Interviewer: The target is acyl-CoA thioesterase from an Acidobacteriota bacterium: MDIAPGFRYARQVQFAETDMAGIVHFSVFFRYMEEAEHALWRAAGLTIARPGETTGWPRVATTFDFKAPLRFQDEFVVEVRLGLATRRTLLYEFTLLRDDKVIGAGTVTTAFVSKLPGEPMKALDLPSDVVRRLRDACT

The starting antibody Fv, numbered sequentially along each chain, is: VH: QVQLQQPGAELVKPGASVKLSCKASGYTFTYYYMHWVKQRPGRGLEWIGRIKPRTEIAKYNEKFKSKATLTVDKPSSTAYMQLSSLTSEDSAVYYCARGNGDIPFEFAYWGQGTTVTVSS VL: QAVVTQESALTTSPGETVTLTCRSSTGVNPLIDYFNWVQEKPDHLFTGLIGGTDIRLPGVPARFSGSLIGNKAALTITGAQTEDEAIYFCALSNVFSSVFGGGTKLTVL

Backbone model:
Amino acid sequence: MDIAPGFRYARQVQFAETDMAGIVHFSVFFRYMEEAEHALWRAAGLTIARPGETTGWPRVATTFDFKAPLRFQDEFVVEVRLGLATRRTLLYEFTLLRDDKVIGAGTVTTAFVSKLPGEPMKALDLPSDVVRRLRDACT
Amino acid sequence: QVQLQQPGAELVKPGASVKLSCKASGYTFTYYYMHWVKQRPGRGLEWIGRIKPRTEIAKYNEKFKSKATLTVDKPSSTAYMQLSSLTSEDSAVYYCARGNGDIPFEFAYWGQGTTVTVSS
Amino acid sequence: QAVVTQESALTTSPGETVTLTCRSSTGVNPLIDYFNWVQEKPDHLFTGLIGGTDIRLPGVPARFSGSLIGNKAALTITGAQTEDEAIYFCALSNVFSSVFGGGTKLTVL
Repeated sequence: MDIAPGFRYARQVQFAETDMAGIVHFSVFFRYMEEAEHALWRAAGLTIARPGETTGWPRVATTFDFKAPLRFQDEFVVEVRLGLATRRTLLYEFTLLRDDKVIGAGTVTTAFVSKLPGEPMKALDLPSDVVRRLRDACT
Repeated sequence: QVQLQQPGAELVKPGASVKLSCKASGYTFTYYYMHWVKQRPGRGLEWIGRIKPRTEIAKYNEKFKSKATLTVDKPSSTAYMQLSSLTSEDSAVYYCARGNGDIPFEFAYWGQGTTVTVSS
Repeated sequence: QAVVTQESALTTSPGETVTLTCRSSTGVNPLIDYFNWVQEKPDHLFTGLIGGTDIRLPGVPARFSGSLIGNKAALTITGAQTEDEAIYFCALSNVFSSVFGGGTKLTVL
């Protein structure tokens, strides 16, 4: 089966990520997704957060489906595909692969918000230039 | 050029199972969710579930979890839905529908539907 | 478990602007929930129109637009045409599920 083009983030399981059964603790998979997201931003020439910024990208939803375990020193890839859930939210789709096997799959939805001191966060329309650059990096 | 080809009709007996097919062409099959939707006259549309061919992970409407099983055959770019323990309530038109790639619940392209008739 | 409600029928004329509505029985979080719109023409011809609440799908004429205020989504046809006579379904969706409305039959006379 052909592997779809997308952004790929290579990773190796570290000892501290495993539990007493010798497999990656389920919560670590969320960190793998975030690492891949941030690597995508760097590949697009973007910085996801800076101190003092008045906008942000909070996470508003996440999912993960576990298919197979990972063990210490296993090498795997996180594939990232970018989508739009709405005009104000990004949907990231992640597929974790070891060799030709699907380890797991997940999603992260982020919103683009204003975050001014003393004011409630407000959802903003996604900046089209940022979205375009992220999509380009996924091709 | 996206096309989803479904057989026109299936006549089946109560208590039996049927496996409906949806052959996809004109795009990369593994990139997109495939949804299945039920239509009965006067009762609108019901979302049955979806499957992502790349991962083969399916999600179901709770109402259909014991009725439907979604699978794919990646080499033939074909999605399948098996309906089990058929009753007259399962007589309907069943559609496959593809999302617009990056959004899991867009119903961008549809098959013509398969009419399932459950009769003795 | 949301119930999605649409008008059963609407009538318009060529050139007029018509708005079809779609209401959720539950609250809608516009950051994670979104609406889809599909068109059914005779002989089971379904076409996707709007995804992500307000994103026009490929090949869909510019006269179609989507919106959401609160728990009420809308499909607006600006300058209706005779070929727009169809049944229009909305769906409330998120990463877990979709729920379709009952459909609105639009007549263009």

Designer: All structures and binding outcomes here are computed predictions, not measurements.

Interviewer: The first round is heavy T55D + light D54L. Heavy T55 rests against target V102, and light D54 forms a salt bridge with target R87. Does this hurt or help binding?

Designer: It hurts predicted binding badly, and no reliable pose emerges. Removing a charge pair and placing a carboxylate beside valine could both be costly. The start remains the working design.

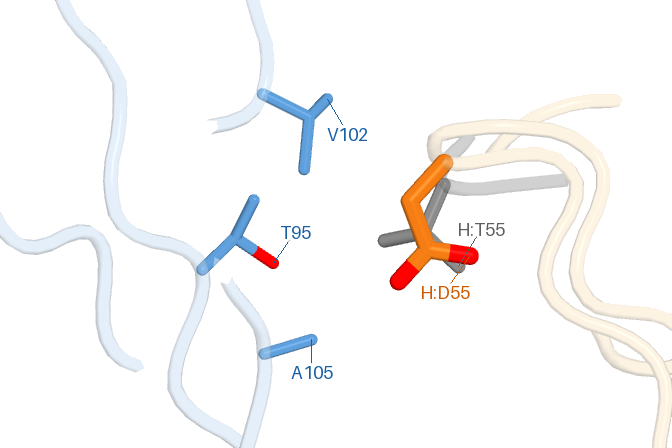
Heavy T55D overlaid on the earlier pose, with the old side chain gray, the new one orange, and target T95, V102 and A105 blue. These views use one predicted model apiece and draw its polar contacts as dashes; a bond that most other predictions lack is treated as absent in the text.

Interviewer: Heavy Y31 lies against target A4 and R81. How does heavy Y31H compare with the working design?

Designer: It probably underperforms. Histidine still touches target R81, but that arginine loses its salt bridge with heavy D102 and now has heavy R54 nearby. The poorer charge arrangement may explain the decline.

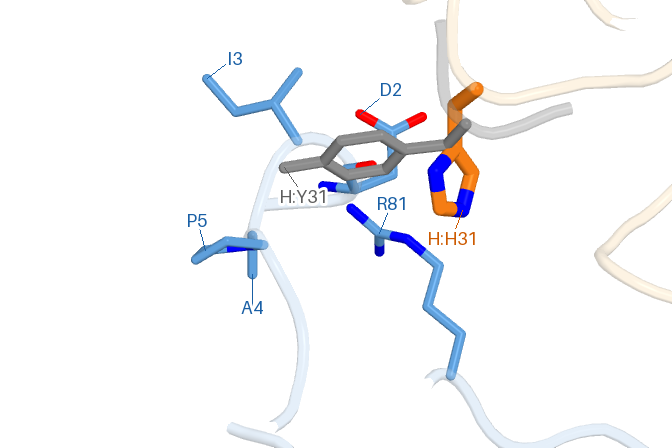
Heavy Y31H beside target I3, A4 and R81.

Interviewer: Take heavy Y31K+K52T+T55K+I57K. Besides the heavy Y31 and T55 contacts, this involves heavy K52's salt bridge to target E93 and heavy I57's contact with target D65 and K67. Is binding lost?

Designer: Yes, predicted binding falls sharply, with no dependable pose. Losing the bridge while putting lysines near target R81 and K67 is a plausible cause.

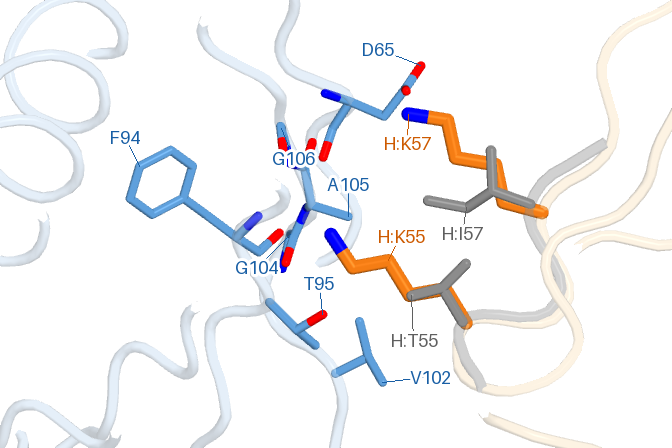
Heavy T55K+I57K overlaid on the earlier pose, near target D65, T95 and V102.

Interviewer: Next is heavy T30S+Y31S+T55G + light G52N. Heavy T30 grazes target D2, heavy Y31 and T55 sit as before, and light G52 brushes target A85 and T86. Does this outperform the working design?

Designer: No, it is predicted to underperform. The pose shifts, and light N52 hydrogen-bonds to the backbone of target R87. However, heavy G55 loses contact and the salt bridges to target E79 and E93 disappear, which probably outweighs the gains.

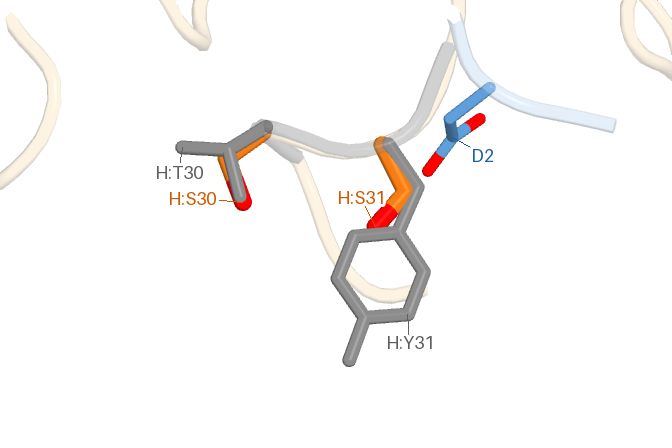
Heavy T30S+Y31S near target D2, with the old binder overlaid on the new pose.

Interviewer: Heavy Y33 meets target E93, and heavy I103 meets target L84. Light P30 skims target T86, while light L31 nestles among target V60, T89 and A111. Does heavy Y33H+I103G + light P30K+L31N help or hurt?

Designer: It hurts greatly in the prediction, leaving no trustworthy pose. Stripping two aliphatic side chains from largely nonpolar patches may be responsible, though no change is isolated.

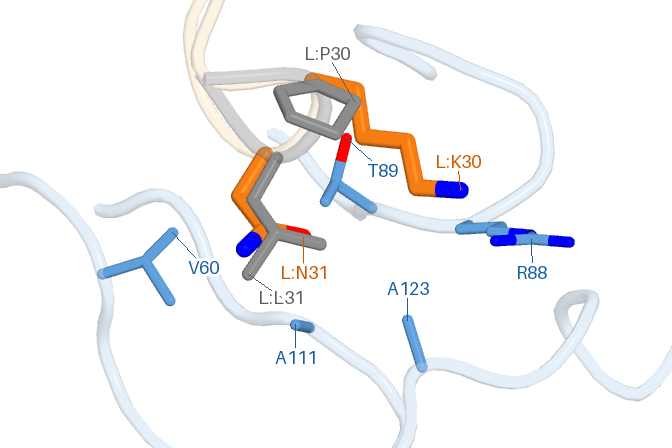
Light P30K+L31N overlaid on the earlier pose, near target V60, T89 and A111.

Interviewer: Light L31 and I32 both lean on target V60. Is binding stronger or weaker with light L31Q+I32V?

Designer: Much weaker, as modelled, and the pose is uncertain. Glutamine is polar and valine is shorter, so together they probably cover this hydrophobic spot poorly.

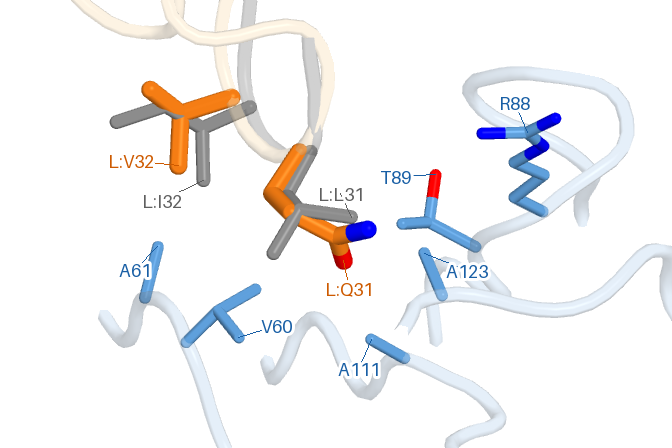
Light L31Q+I32V overlaid on the earlier pose, near target V60, A61 and T89.

Interviewer: Light I55 touches target L84 and T86. Does light I55E hurt or help binding?

Designer: It is predicted to hurt. Glutamate finds no lasting contact, and light L31 leaves target V60 while gaining a backbone hydrogen bond with target T89. A charged group seems a poor replacement for nonpolar packing here.

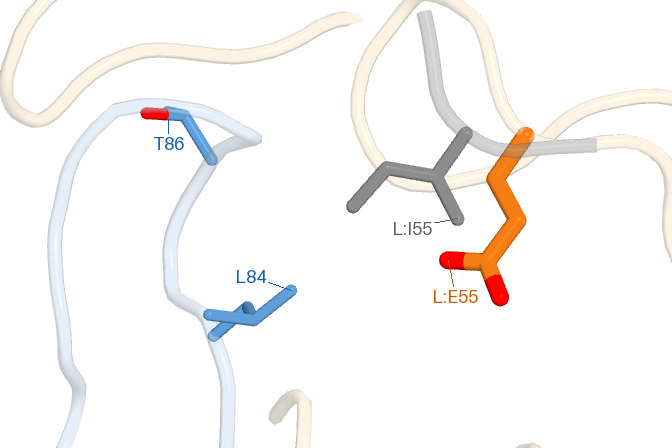
Light I55E beside target L84 and T86.

Interviewer: Heavy Y31K+I103Y replaces the tyrosine against target A4 and R81 and the isoleucine against target L84. How does it compare with the working design?

Designer: It probably underperforms by a wide margin, so we still keep the start. With no credible pose, repulsion from target R81 and crowding by the new ring are only guesses.

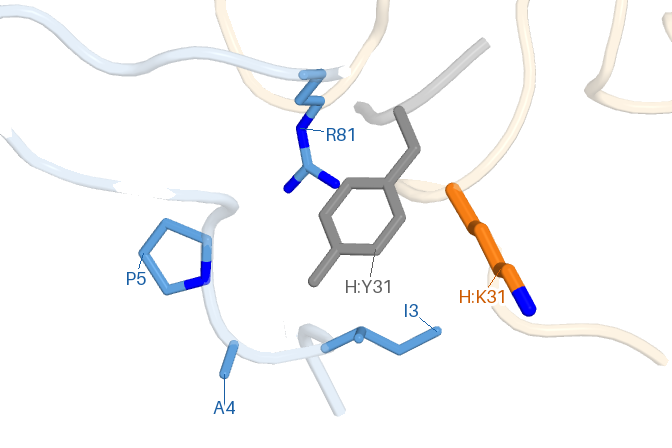
Heavy Y31K beside target A4 and R81.

Interviewer: Heavy T30 only grazes target D2. Is binding lost with heavy T30A?

Designer: No, predicted binding improves, and this becomes the working design. Alanine has no lasting contact itself, but heavy T28 and Y32 now hydrogen-bond to target D2. The smaller side chain may let its neighbours settle against that aspartate.

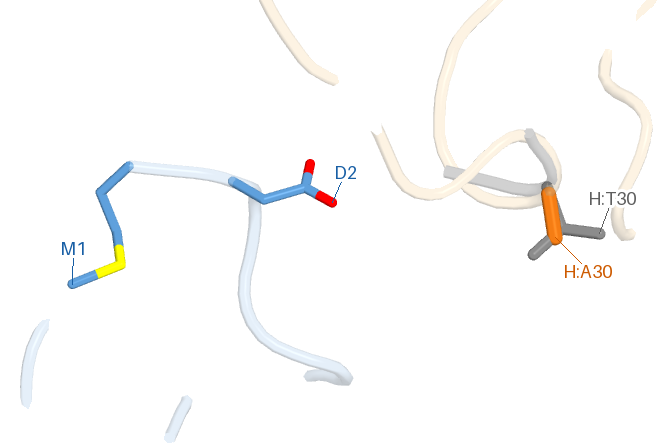
Heavy T30A beside target M1 and D2.

Interviewer: Now heavy R54Y+N100S+G101L+I103T. Heavy R54 pairs with target E79 but lies near target R8 and R81. Heavy N100 has no stable contact, heavy G101 brushes target I3, and heavy I103 now rests on target G83. Does this outperform the working design?

Designer: Yes, it is expected to, and all four changes carry forward. Heavy Y54 hydrogen-bonds to target E79 and lies against it and target T95. Heavy L101 packs against target I3, heavy T103 skims target L84, and heavy S100 stays clear. Tyrosine plausibly engages the glutamate without repelling the arginines, though the credit belongs to the set.

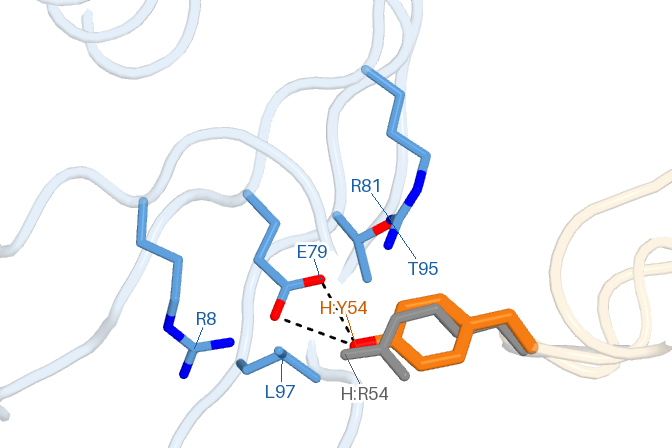
Heavy R54Y among target R8, E79, R81 and T95.

Interviewer: Light Y34 sits on target T86, and light D54 holds target R87 through a salt bridge and a backbone hydrogen bond. Does light Y34L+D54N help or hurt?

Designer: It hurts computed binding. Light L34 contacts target A85 and T86, but light N54 hardly reaches target R87. Asparagine keeps aspartate's shape without its charge, making the lost pairing the likelier cause.

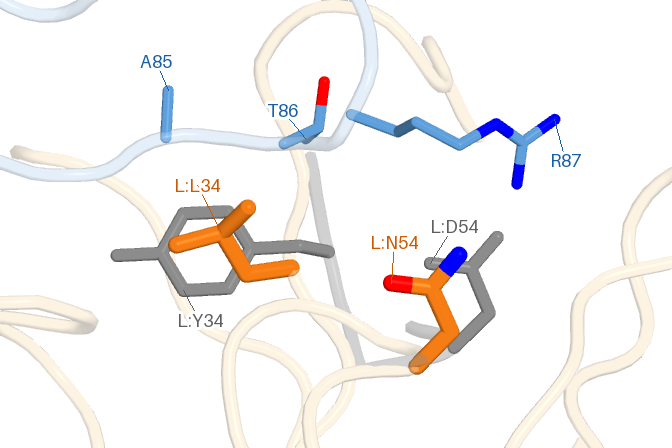
Light Y34L+D54N beside target A85, T86 and R87.

Interviewer: Consider heavy T28S+Y31V+Y32L+Y54N. Heavy T28 brushes target D2 and I3, heavy Y31 meets target I3 and R81, heavy Y32 also meets target I3, and heavy Y54 engages target E79 and T95. Stronger or weaker?

Designer: Far weaker, by prediction. Heavy S28 gains a backbone hydrogen bond with target M1, and heavy V31 keeps its contacts. But heavy L32 disengages and heavy N54 loses target E79, so removing those two rings probably costs most.

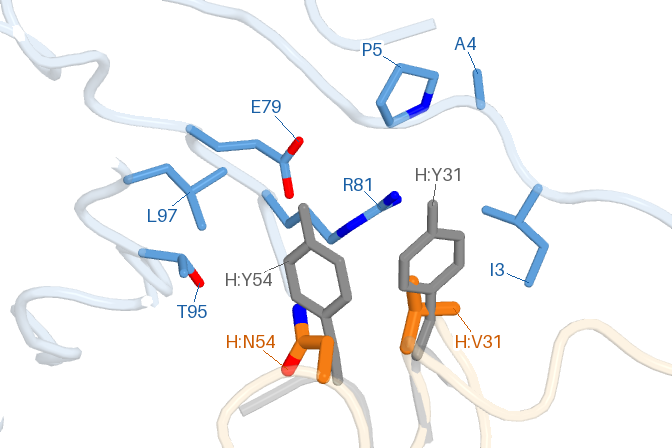
Heavy Y31V+Y54N near target I3, E79, R81 and T95.

Interviewer: Heavy Y32 contacts target I3, heavy I57 spans target D65 and K67, light I32 covers target V60, and light G52 skims target A85 and T86. Does heavy Y32N+I57V + light I32D+G52S hurt or help binding?

Designer: It is predicted to hurt severely. Light S52 settles against target T86, but heavy N32 loses contact, heavy V57 lets go of target K67, and light D32 only grazes the patch around target V60. Lost packing and a charge facing nonpolar surface are likely contributors.

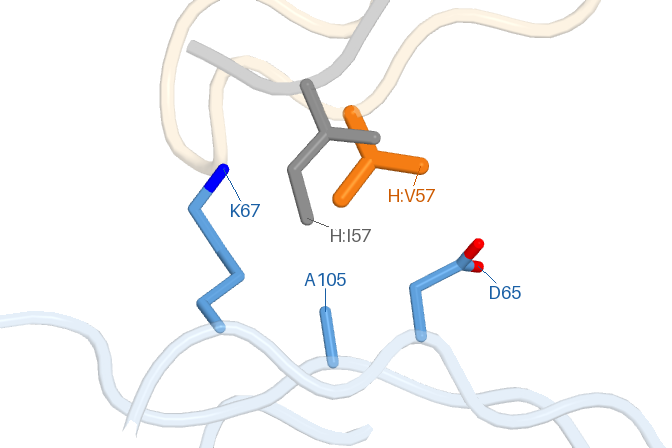
Heavy I57V beside target D65, K67 and A105.

Interviewer: Heavy Y31 rests on target I3 and R81, while heavy E106 has no lasting target contact. How does heavy Y31G+E106S compare with the working design?

Designer: It probably outperforms it, and both changes stay. Glycine merely brushes target I3, and serine remains out of contact. Elsewhere, heavy P104 gains contact with target L91, light I55 with target L84, and light V95 with target T63. The antibody may seat better overall, but the contacts don't reveal which change is responsible.

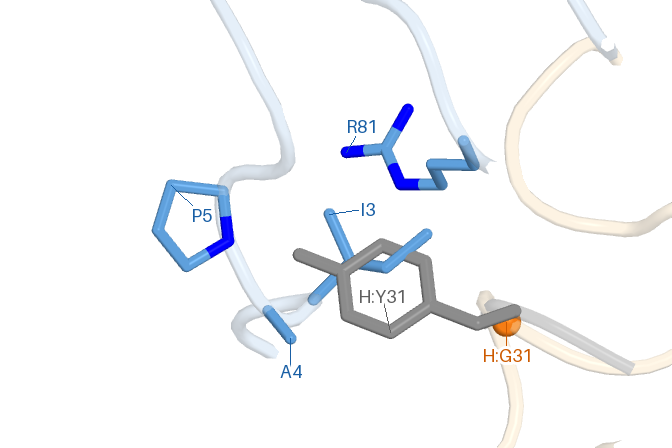
Heavy Y31G beside target I3, A4 and R81.

Interviewer: Which design is best overall?

Designer: That last one, predicted to bind far better than the start. It carries heavy T30A+Y31G+R54Y+N100S+G101L+I103T+E106S with the light chain unchanged: VH: QVQLQQPGAELVKPGASVKLSCKASGYTFAGYYMHWVKQRPGRGLEWIGRIKPYTEIAKYNEKFKSKATLTVDKPSSTAYMQLSSLTSEDSAVYYCARGSLDTPFSFAYWGQGTTVTVSS VL: QAVVTQESALTTSPGETVTLTCRSSTGVNPLIDYFNWVQEKPDHLFTGLIGGTDIRLPGVPARFSGSLIGNKAALTITGAQTEDEAIYFCALSNVFSSVFGGGTKLTVL

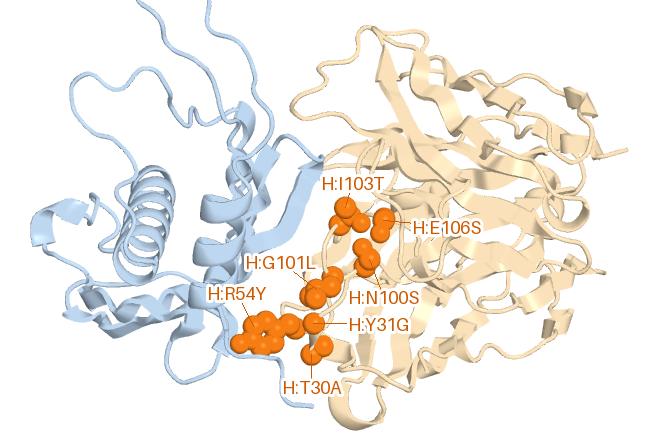
The final complex, with the target pale blue, the binder pale orange, and side chains that differ from the start as orange spheres.

Interviewer: What does this target want from a binder?

Designer: The predictions favor aliphatic side chains on its nonpolar patches: light L31 and I32 around target V60, and light I55 at target L84. Heavy P104 and F105 cover target L91, and heavy I57 lies along target D65 and K67.

They also favor matched charges, with heavy K52, K59 and D102 facing target E93, D65 and R135 respectively, and light D54 facing target R87. Tyrosines at heavy 33 and 54 offer both packing and hydrogen bonds to target E93 and E79. Heavy 30 and 31 can be small.

The predictions argue against polar or charged replacements on the nonpolar patches, neutralizing light D54, and positive charge near target R81. Most of these preferences are inferred from combined changes or retained contacts, so any single position deserves caution.